Researcher: A surface that mixes charged, polar and greasy side chains is awkward to bind, because any polar group that gives up its water needs a new partner. That is the problem for a nanobody against this sensor histidine kinase from Myroides.

The target sequence, possibly a single domain, is: MIEDLLALQKNQWNTEFLLDYENTVDLEDLPALDKVNTYFIIREAIQNVNKYSQASICKVSFTKEKKNVVIKIKDNGVGFDEGSSRDGMGLHNMNERAIALHSELIIYSKKGMGTELMFKIKIK

The starting nanobody is: EVQLQASGGGLVQAGGSLRLSCAASRSISTFLAMGWYRQAPGKQRELVASINIKGGTNYPDSVKGRFAISRDNAENTVYLQMNSLKPEDTAVYYCNTLDSSFRHFWGQGTQVTVSS

Computed backbone of the complex, before any changes:
């Protein structure tokens, strides 16, 4: 699913997308709704990288942290300052999906330094 | 760890050209990306050009069409060709690499000054 999403990006954009899936991460037993919400957050984040970041590289990583999987989408693009208008970035929809995961969407960005989006999902 | 040495800065008239070079202390073929950033007085450091491991390049609109990044893996060197320079391009320019862990390594800056 995520691999297919990243494969589709290669032919459309100059950004190289990398997937870093830690070997201990296993999302098979997630509820179907959690899988859907996770997928759509990642999809929207990738769309933002393609549309707004001008990044040459973007890394999607899955890391196990105790009973959570930490998901990060990090790019080396232009970034933005906190408080800047982010219309069209789908931030509201991503926040709603993160709430449905009982998680928080954390975005760290600074103009000229790229953007990192992070959220967690519980796996037991 | 990698050491980066940037060179080629200087004073140039508007409309002129400069070529910056960044020599790395080890092979650059395994970095996810390499890039050039700049910082003008009183401003935040900003991306100017990047080139990824597969050769894809990206530029902000402010320099697109005027600047070109390239790399030479055999010489472990990244270049920034700057054409049609404007006074607004005046800044300290920094070379940067990005490793597989998304860690940034920075070189010392080189001053570029564009006069009217």
């Amino acid at each position: 699913m995520i691999e297919d999403l990243l494969a589709l990006q290669k032919n459309q954009w100059n950004t190289e997308f990398l997937l870093d899936y830690e070997n201990t991460v296993d999302l098979e037993d997630l509820p179907a709704l959690d899988k859907v919400n996770t997928y759509f957050i990642i999809r929207e984040a990738i769309q933002n990288v393609n549309k707004y970041s001008q990044a040459s590289i973007c890394k999607v990583s899955f890391t196990k942290e105790k009973k959570n999987v930490v998901i990060k989408i990090k790019d080396n693009g232009v970034g933005f300052d906190e408080g800047s208008s982010r219309d069209g970035m789908g931030l509201h929809n991503m926040n709603e999906r993160a709430i449905a995961l009982h998680s928080e969407l954390i975005i760290y960005s600074k103009k000229g330094m790229g953007t990192e989006l992070m959220f967690k999902i519980k796996i037991k | 760890e990698v050491q980066l040495q940037a060179s080629g800065g200087g004073l140039v008239q508007a409309g002129g050209s400069l070529r910056l070079s960044c020599a790395a202390s080890r092979s650059i073929s395994t970095f996810l990306a390499m890039g050039w950033y700049r910082q003008a007085p009183g401003k935040q450091r900003e991306l100017v050009a990047s080139i990824n491991i597969k050769g894809g390049t990206n530029y902000p609109d402010s320099v697109k069409g005027r600047f070109a990044i390239s790399r030479d893996n055999a010489e472990n060197t990244v270049y920034l060709q700057m054409n049609s320079l404007k006074p607004e391009d005046t800044a300290v320019y920094y070379c940067n690499t990005l490793d597989s862990s998304f860690r940034h390594f920075w070189g010392q800056g080189t001053q570029v000054t564009v006069s009217s």

Modeller: All structures here are models, so every effect on binding is a prediction, not a measurement. Numbering runs sequentially along each chain, not by an antibody scheme. The starting design has no reliable placement on the target, and each trial builds on the best design so far.

Researcher: What does N58L/S101E do in the binder's CDR2 and CDR3 loops?

Modeller: It ranks lower. An amide becomes a hydrocarbon and a small hydroxyl becomes an acid, but neither design docks convincingly, so contacts cannot explain the difference.

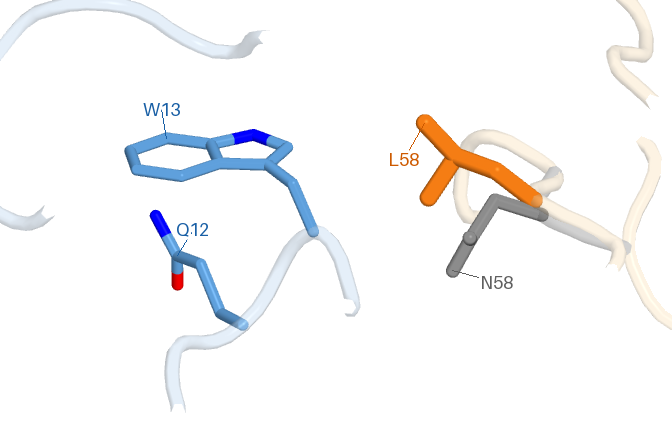
N58L near target Gln12 and Trp13, with the old binder laid onto the new pose; close-ups show old side chains in gray, new ones in orange and target residues in blue. Each close-up shows one of several predicted models, with close polar atoms joined by dashes; only those that persist from model to model count as bonds in the text.

Researcher: And F102Y, in CDR3?

Modeller: That is computed to be unfavorable. The ring gains a hydroxyl, and the binder's position remains uncertain.

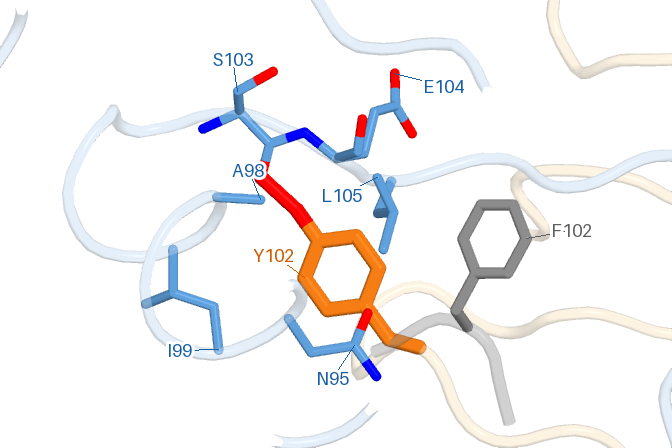
F102Y near target Asn95, Ala98 and Ile99, with the old binder laid onto the new pose.

Researcher: What about L32F, in CDR1?

Modeller: It is expected to reduce affinity. An aromatic ring replaces a branched chain, with no dependable interface to show why that matters.

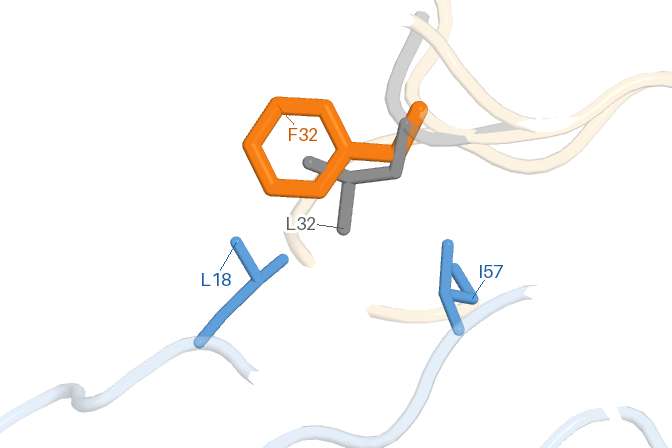
L32F with target Leu18 and Ile57.

Researcher: How does L32M/F102V fare?

Modeller: The pair ranks lower. CDR1 gains a flexible side chain and CDR3 loses a ring, but the docking stays unresolved and neither change can be singled out.

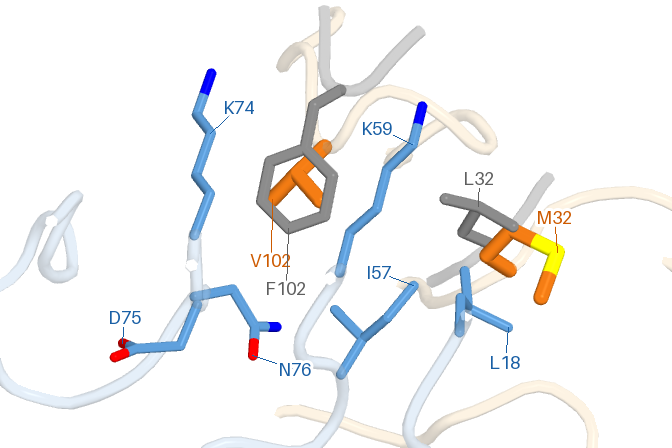
L32M/F102V with target Leu18, Ile57, Lys59 and Lys74.

Researcher: And S50R/F102S?

Modeller: This is computed to be unfavorable. It puts a long cation in CDR2 and a small polar residue in CDR3, again without a trustworthy pose.

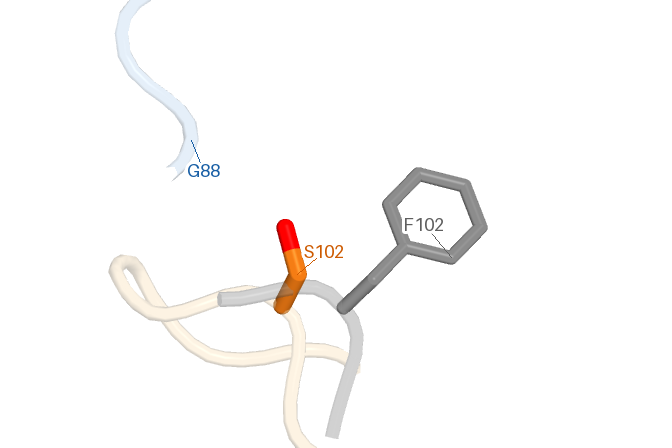
F102S near target Gly88, with the old binder laid onto the new pose.

Researcher: What happens with S50T?

Modeller: It is expected to enhance affinity greatly, and becomes the best design so far. A well-defined pose appears, in which binder Thr50 rests against target Ser56 and hydrogen-bonds to it and to target Asn76. Serine has a hydroxyl too, so I infer that threonine's extra methyl helps to orient that group or fill the space beside it.

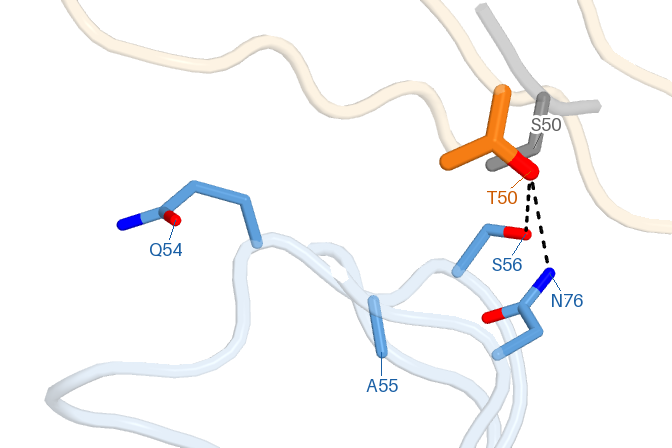
S50T with target Gln54, Ala55, Ser56 and Asn76.

Researcher: What does S100R/F102W do in CDR3?

Modeller: It ranks higher, and both changes carry forward. Binder Phe102 lies against target Ile57, Lys59, Lys74 and Asp75; tryptophan keeps those contacts and reaches Asn76 as well. A broad ring plausibly suits the hydrocarbon stems of those lysines. Binder Arg100 retains serine's backbone hydrogen bond to target Lys59. The wider coverage may explain the gain, though the changes are not separated.

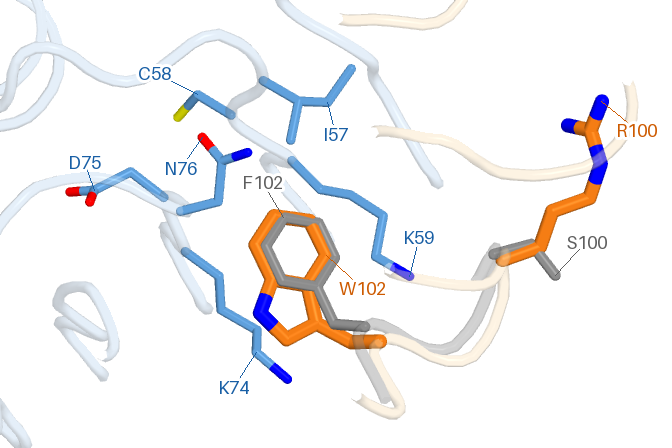
S100R/F102W with target Ile57, Lys59, Lys74, Asp75 and Asn76.

Researcher: And L32V/I53Y, across CDR1 and CDR2?

Modeller: The combination is computed to be favorable and is now the best design so far. Binder Val32 keeps leucine's contacts with target Leu18 and Ile57. Where binder Ile53 has no consistent partner, tyrosine covers that same greasy pair and target Glu16, and hydrogen-bonds to the glutamate. Its ring and hydroxyl seem suited to a hydrophobic patch with an acidic edge.

Elsewhere, binder Arg100 gains contact with target Leu18 and a salt bridge to Asp20, while binder Trp102 reaches target Cys58. The benefit may be spread over all of these.

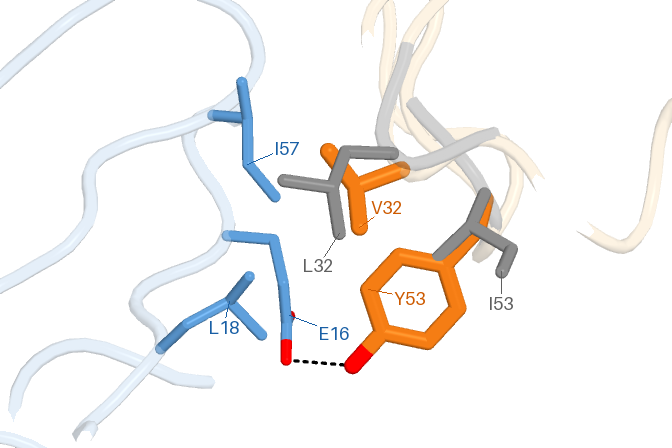
L32V/I53Y with target Glu16, Leu18 and Ile57.

Researcher: What about T50A/Y53F, which removes hydroxyls from CDR2?

Modeller: Predicted affinity is reduced. Binder Ala50 only grazes target Ser56 and Asn76, losing threonine's hydrogen bonds. Binder Phe53 keeps the ring contacts but cannot hydrogen-bond to target Glu16.

The surroundings shift too. Binder Tyr37 meets target Met113 and new hydrogen bonds form to the target backbone, while binder Gln44, Leu47 and His104 let go of target Asp81, Val78 and Met113, respectively. The missing hydroxyls are a likely cause, in unknown shares.

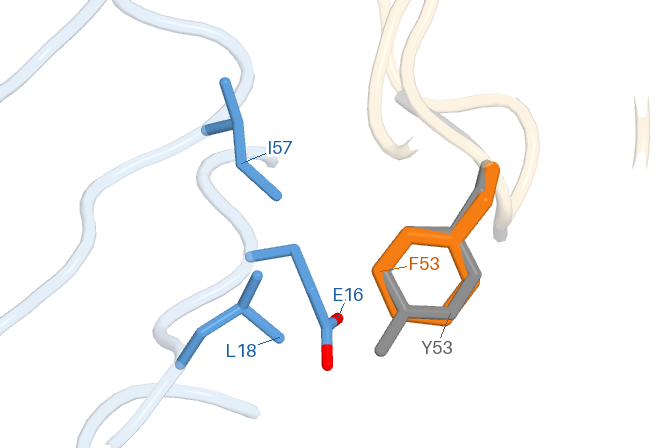
Y53F with target Glu16, Leu18 and Ile57.

Researcher: How does N52F/S101V do?

Modeller: It ranks far lower, and the pose is no longer dependable. Binder Asn52 hydrogen-bonds to the backbone of target Asn14 and Ser56 and lies against Glu16 and Ser56. A phenyl ring cannot make those bonds and needs more room. Binder Ser101 only brushes target Lys59, so I suspect position 52, though this trial alone cannot establish that.

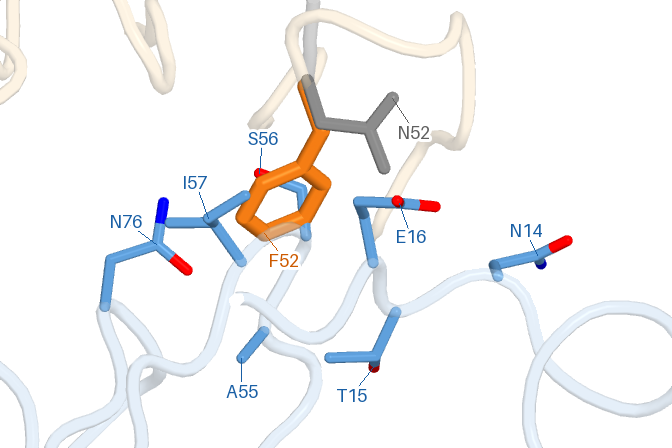
N52F with target Asn14, Glu16 and Ser56, the variant laid onto the earlier design's pose.

Researcher: And G56A/N58D, both in CDR2?

Modeller: These are computed to be strongly unfavorable, with no clear docking left. Binder Gly56 sits at the fringe of target Asn14 and Ser56. Binder Asn58 touches target Gln54 and hydrogen-bonds to the backbone of Ala55. Aspartate lacks the amide's donor and brings a charge, which would suit a backbone carbonyl poorly. Alanine might also restrict the loop.

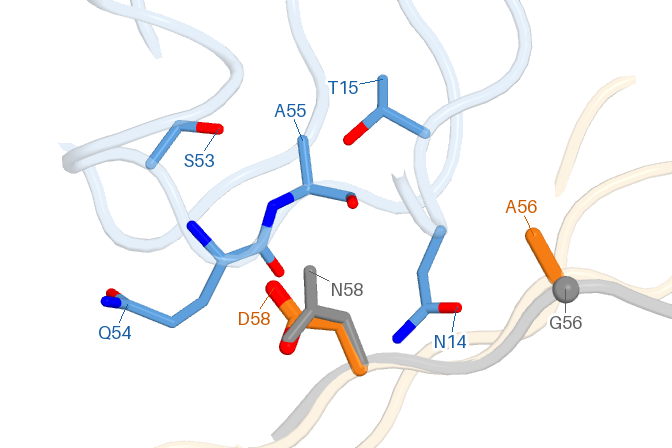
G56A/N58D with target Asn14, Gln54 and Ala55, the variant laid onto the earlier design's pose.

Researcher: What comes of V32L/L98I, in CDR1 and CDR3?

Modeller: Expect reduced affinity. Binder Leu32 holds target Leu18 but loses valine's contact with Ile57. Binder Ile98 settles against target Asn76, where leucine only skims Asn76 and Ile57. Meanwhile, binder Asn52 loses its bond to target Asn14 and its contact with Glu16, and binder Arg100 leaves target Leu18. The altered shapes may shift the loops, but neither change is isolated.

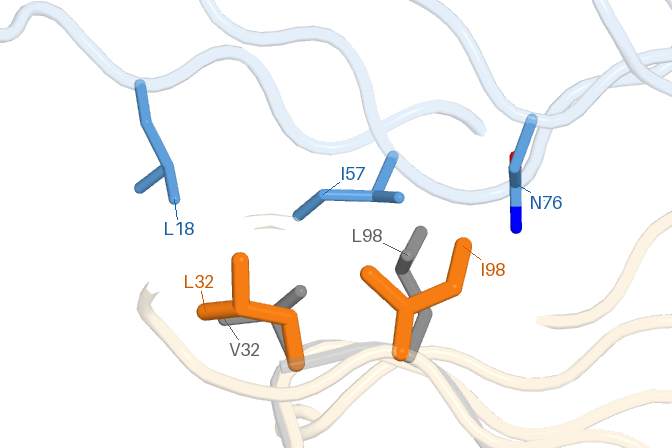
V32L/L98I with target Leu18, Ile57 and Asn76.

Researcher: And I51L/N52R, in CDR2?

Modeller: That ranks much lower, and the placement becomes uncertain. Binder Ile51 has only a glancing contact with target Ser56, whereas binder Asn52 bonds to the target backbone. Arginine can donate hydrogen bonds, but is probably too long for a space that fits a short amide.

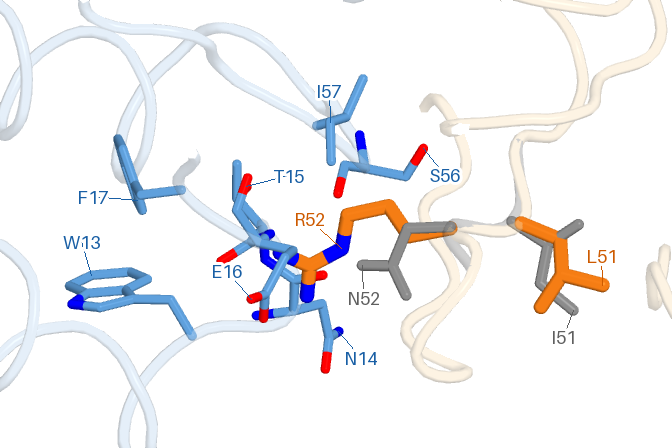
I51L/N52R with target Asn14, Glu16 and Ser56, the variant laid onto the earlier design's pose.

Researcher: What does Y59S/L98A do?

Modeller: It is expected to reduce affinity sharply. Binder position 59, in CDR2, just grazes target Gln54 either way, and binder Ala98 loses leucine's faint contacts with target Ile57 and Asn76. Binder Trp102 also loses target Cys58, and binder His104 loses target Met113. These losses hardly explain so large a drop; the bigger side chains may support the binder's own loops.

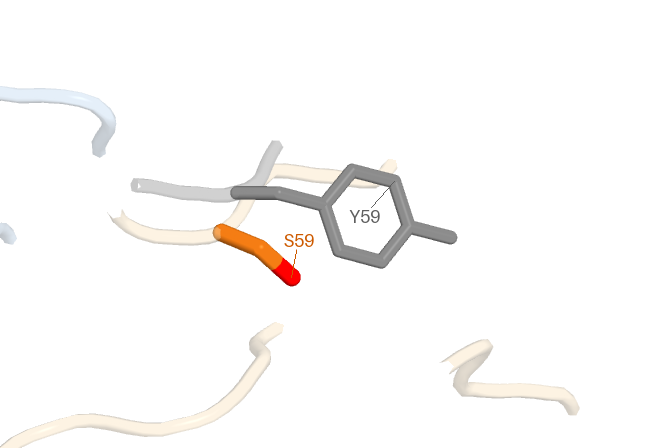
Y59S, with no target residue close enough to be drawn.

Researcher: What about T50M?

Modeller: It is computed to be highly unfavorable. Methionine gives up threonine's hydrogen bonds to target Ser56 and Asn76 and makes only marginal contact there. Binder Leu47 also parts from target Gly77 and Val78, and binder Asn52 from target Glu16. This single change suggests that the spot needs a compact polar side chain, and that a longer greasy one disturbs its neighbors.

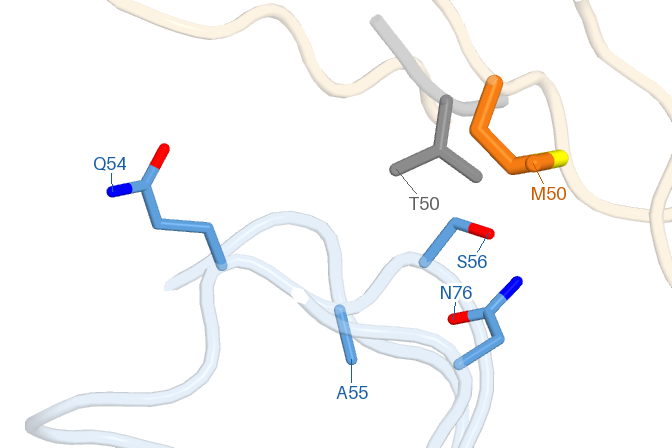
T50M with target Gln54, Ala55, Ser56 and Asn76.

Researcher: And K54R, in CDR2?

Modeller: The ranking is essentially unchanged, so the lysine stays. Both side chains lie against target Glu16 and form a salt bridge with it, and both sit near the like charge of target Lys10. Arginine apparently offers the same balance of attraction and repulsion.

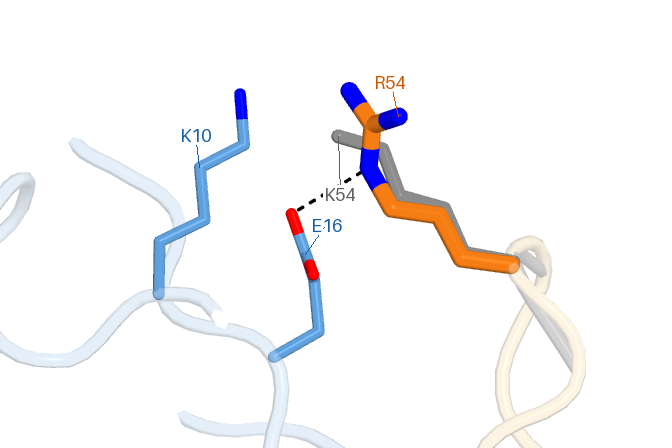
K54R with target Lys10 and Glu16.

Researcher: How does S101V do alone?

Modeller: It is computed to be neutral and is not carried forward. Serine and valine both just brush target Lys59. Since valine is tolerated in this design, the large drop with N52F/S101V points to the phenylalanine.

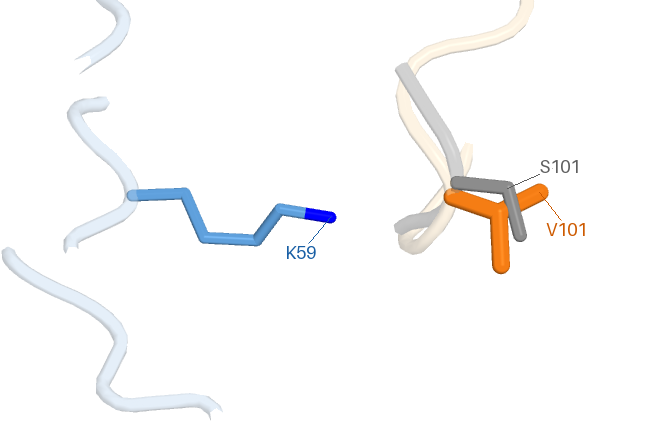
S101V with target Lys59.

Researcher: And I51L/S101D?

Modeller: This pair ranks lower. Binder Leu51 stays at the margin of target Ser56. Binder Asp101, despite its opposite charge, forms no salt bridge with target Lys59 and hardly meets it. Binder His104 loses target Met113, but the contacts do not reveal which change is responsible. The pose survives with Leu51, which casts more suspicion on the arginine in I51L/N52R.

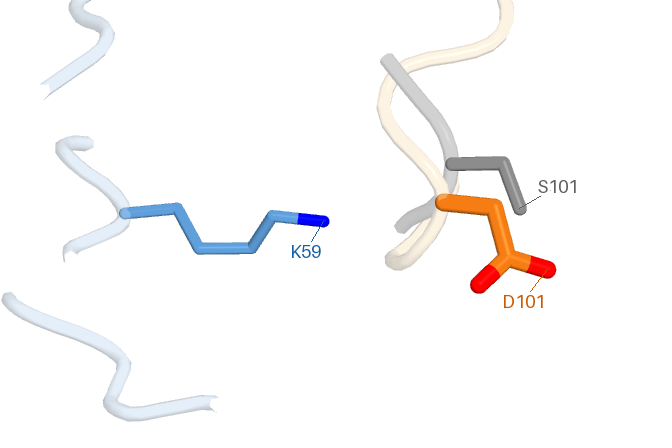
S101D with target Lys59.

Researcher: What does G56S do?

Modeller: Expected affinity stays about level, and the glycine is kept. The binder's new serine rests against target Asn14, while binder Asn52 loses its bond to that residue's backbone and its contact with target Glu16. Gain and loss may cancel. Tolerance of a small side chain here suggests that N58D is the more damaging part of G56A/N58D, although alanine is not tested alone.

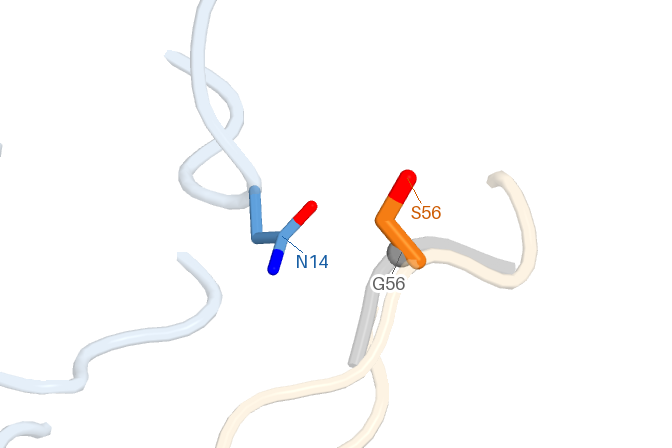
G56S with target Asn14.

Researcher: Which design is best overall?

Modeller: The one carrying L32V/S50T/I53Y/S100R/F102W. It ranks far higher than the start and has a confidently predicted interface.

Its sequence is: EVQLQASGGGLVQAGGSLRLSCAASRSISTFVAMGWYRQAPGKQRELVATINYKGGTNYPDSVKGRFAISRDNAENTVYLQMNSLKPEDTAVYYCNTLDRSWRHFWGQGTQVTVSS

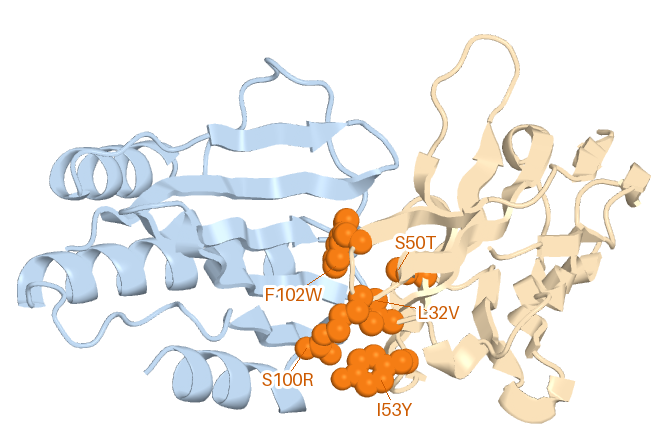
The whole final complex, with the target in pale blue, the binder in pale orange and side chains that differ from the start as orange spheres.

Researcher: So what does this target want from a binder?

Modeller: The predictions favor short polar side chains in CDR2, facing the target's loops. The clearest case is binder Thr50, bonding to target Ser56 and Asn76. Binder Asn52 and Asn58 supply neutral amides for the target backbone.

Beside these, the models favor hydrophobic cover for target Leu18 and Ile57, from a compact Val32 and from Tyr53, whose hydroxyl also reaches target Glu16. Binder Trp102 provides a broad ring over target Ile57, Lys59 and Lys74. These choices arrive in paired changes, so their individual worth is less certain. Positive charges meet the target's acids: lysine or arginine at binder position 54 for Glu16, and binder Arg100 for Asp20. The framework extends the interface, with binder Leu47 against target Val78, Gln44 bonded to target Asp81, and Trp106 joining CDR3's His104 on target Met113.

The predictions argue against long or bulky side chains at binder positions 50 and 52, and more tentatively against acids at 58 and 101 or removing the hydroxyls at 50 and 53 together. They also favor keeping binder Tyr59 and Leu98, since shrinking both is costly even though they have little contact with the target.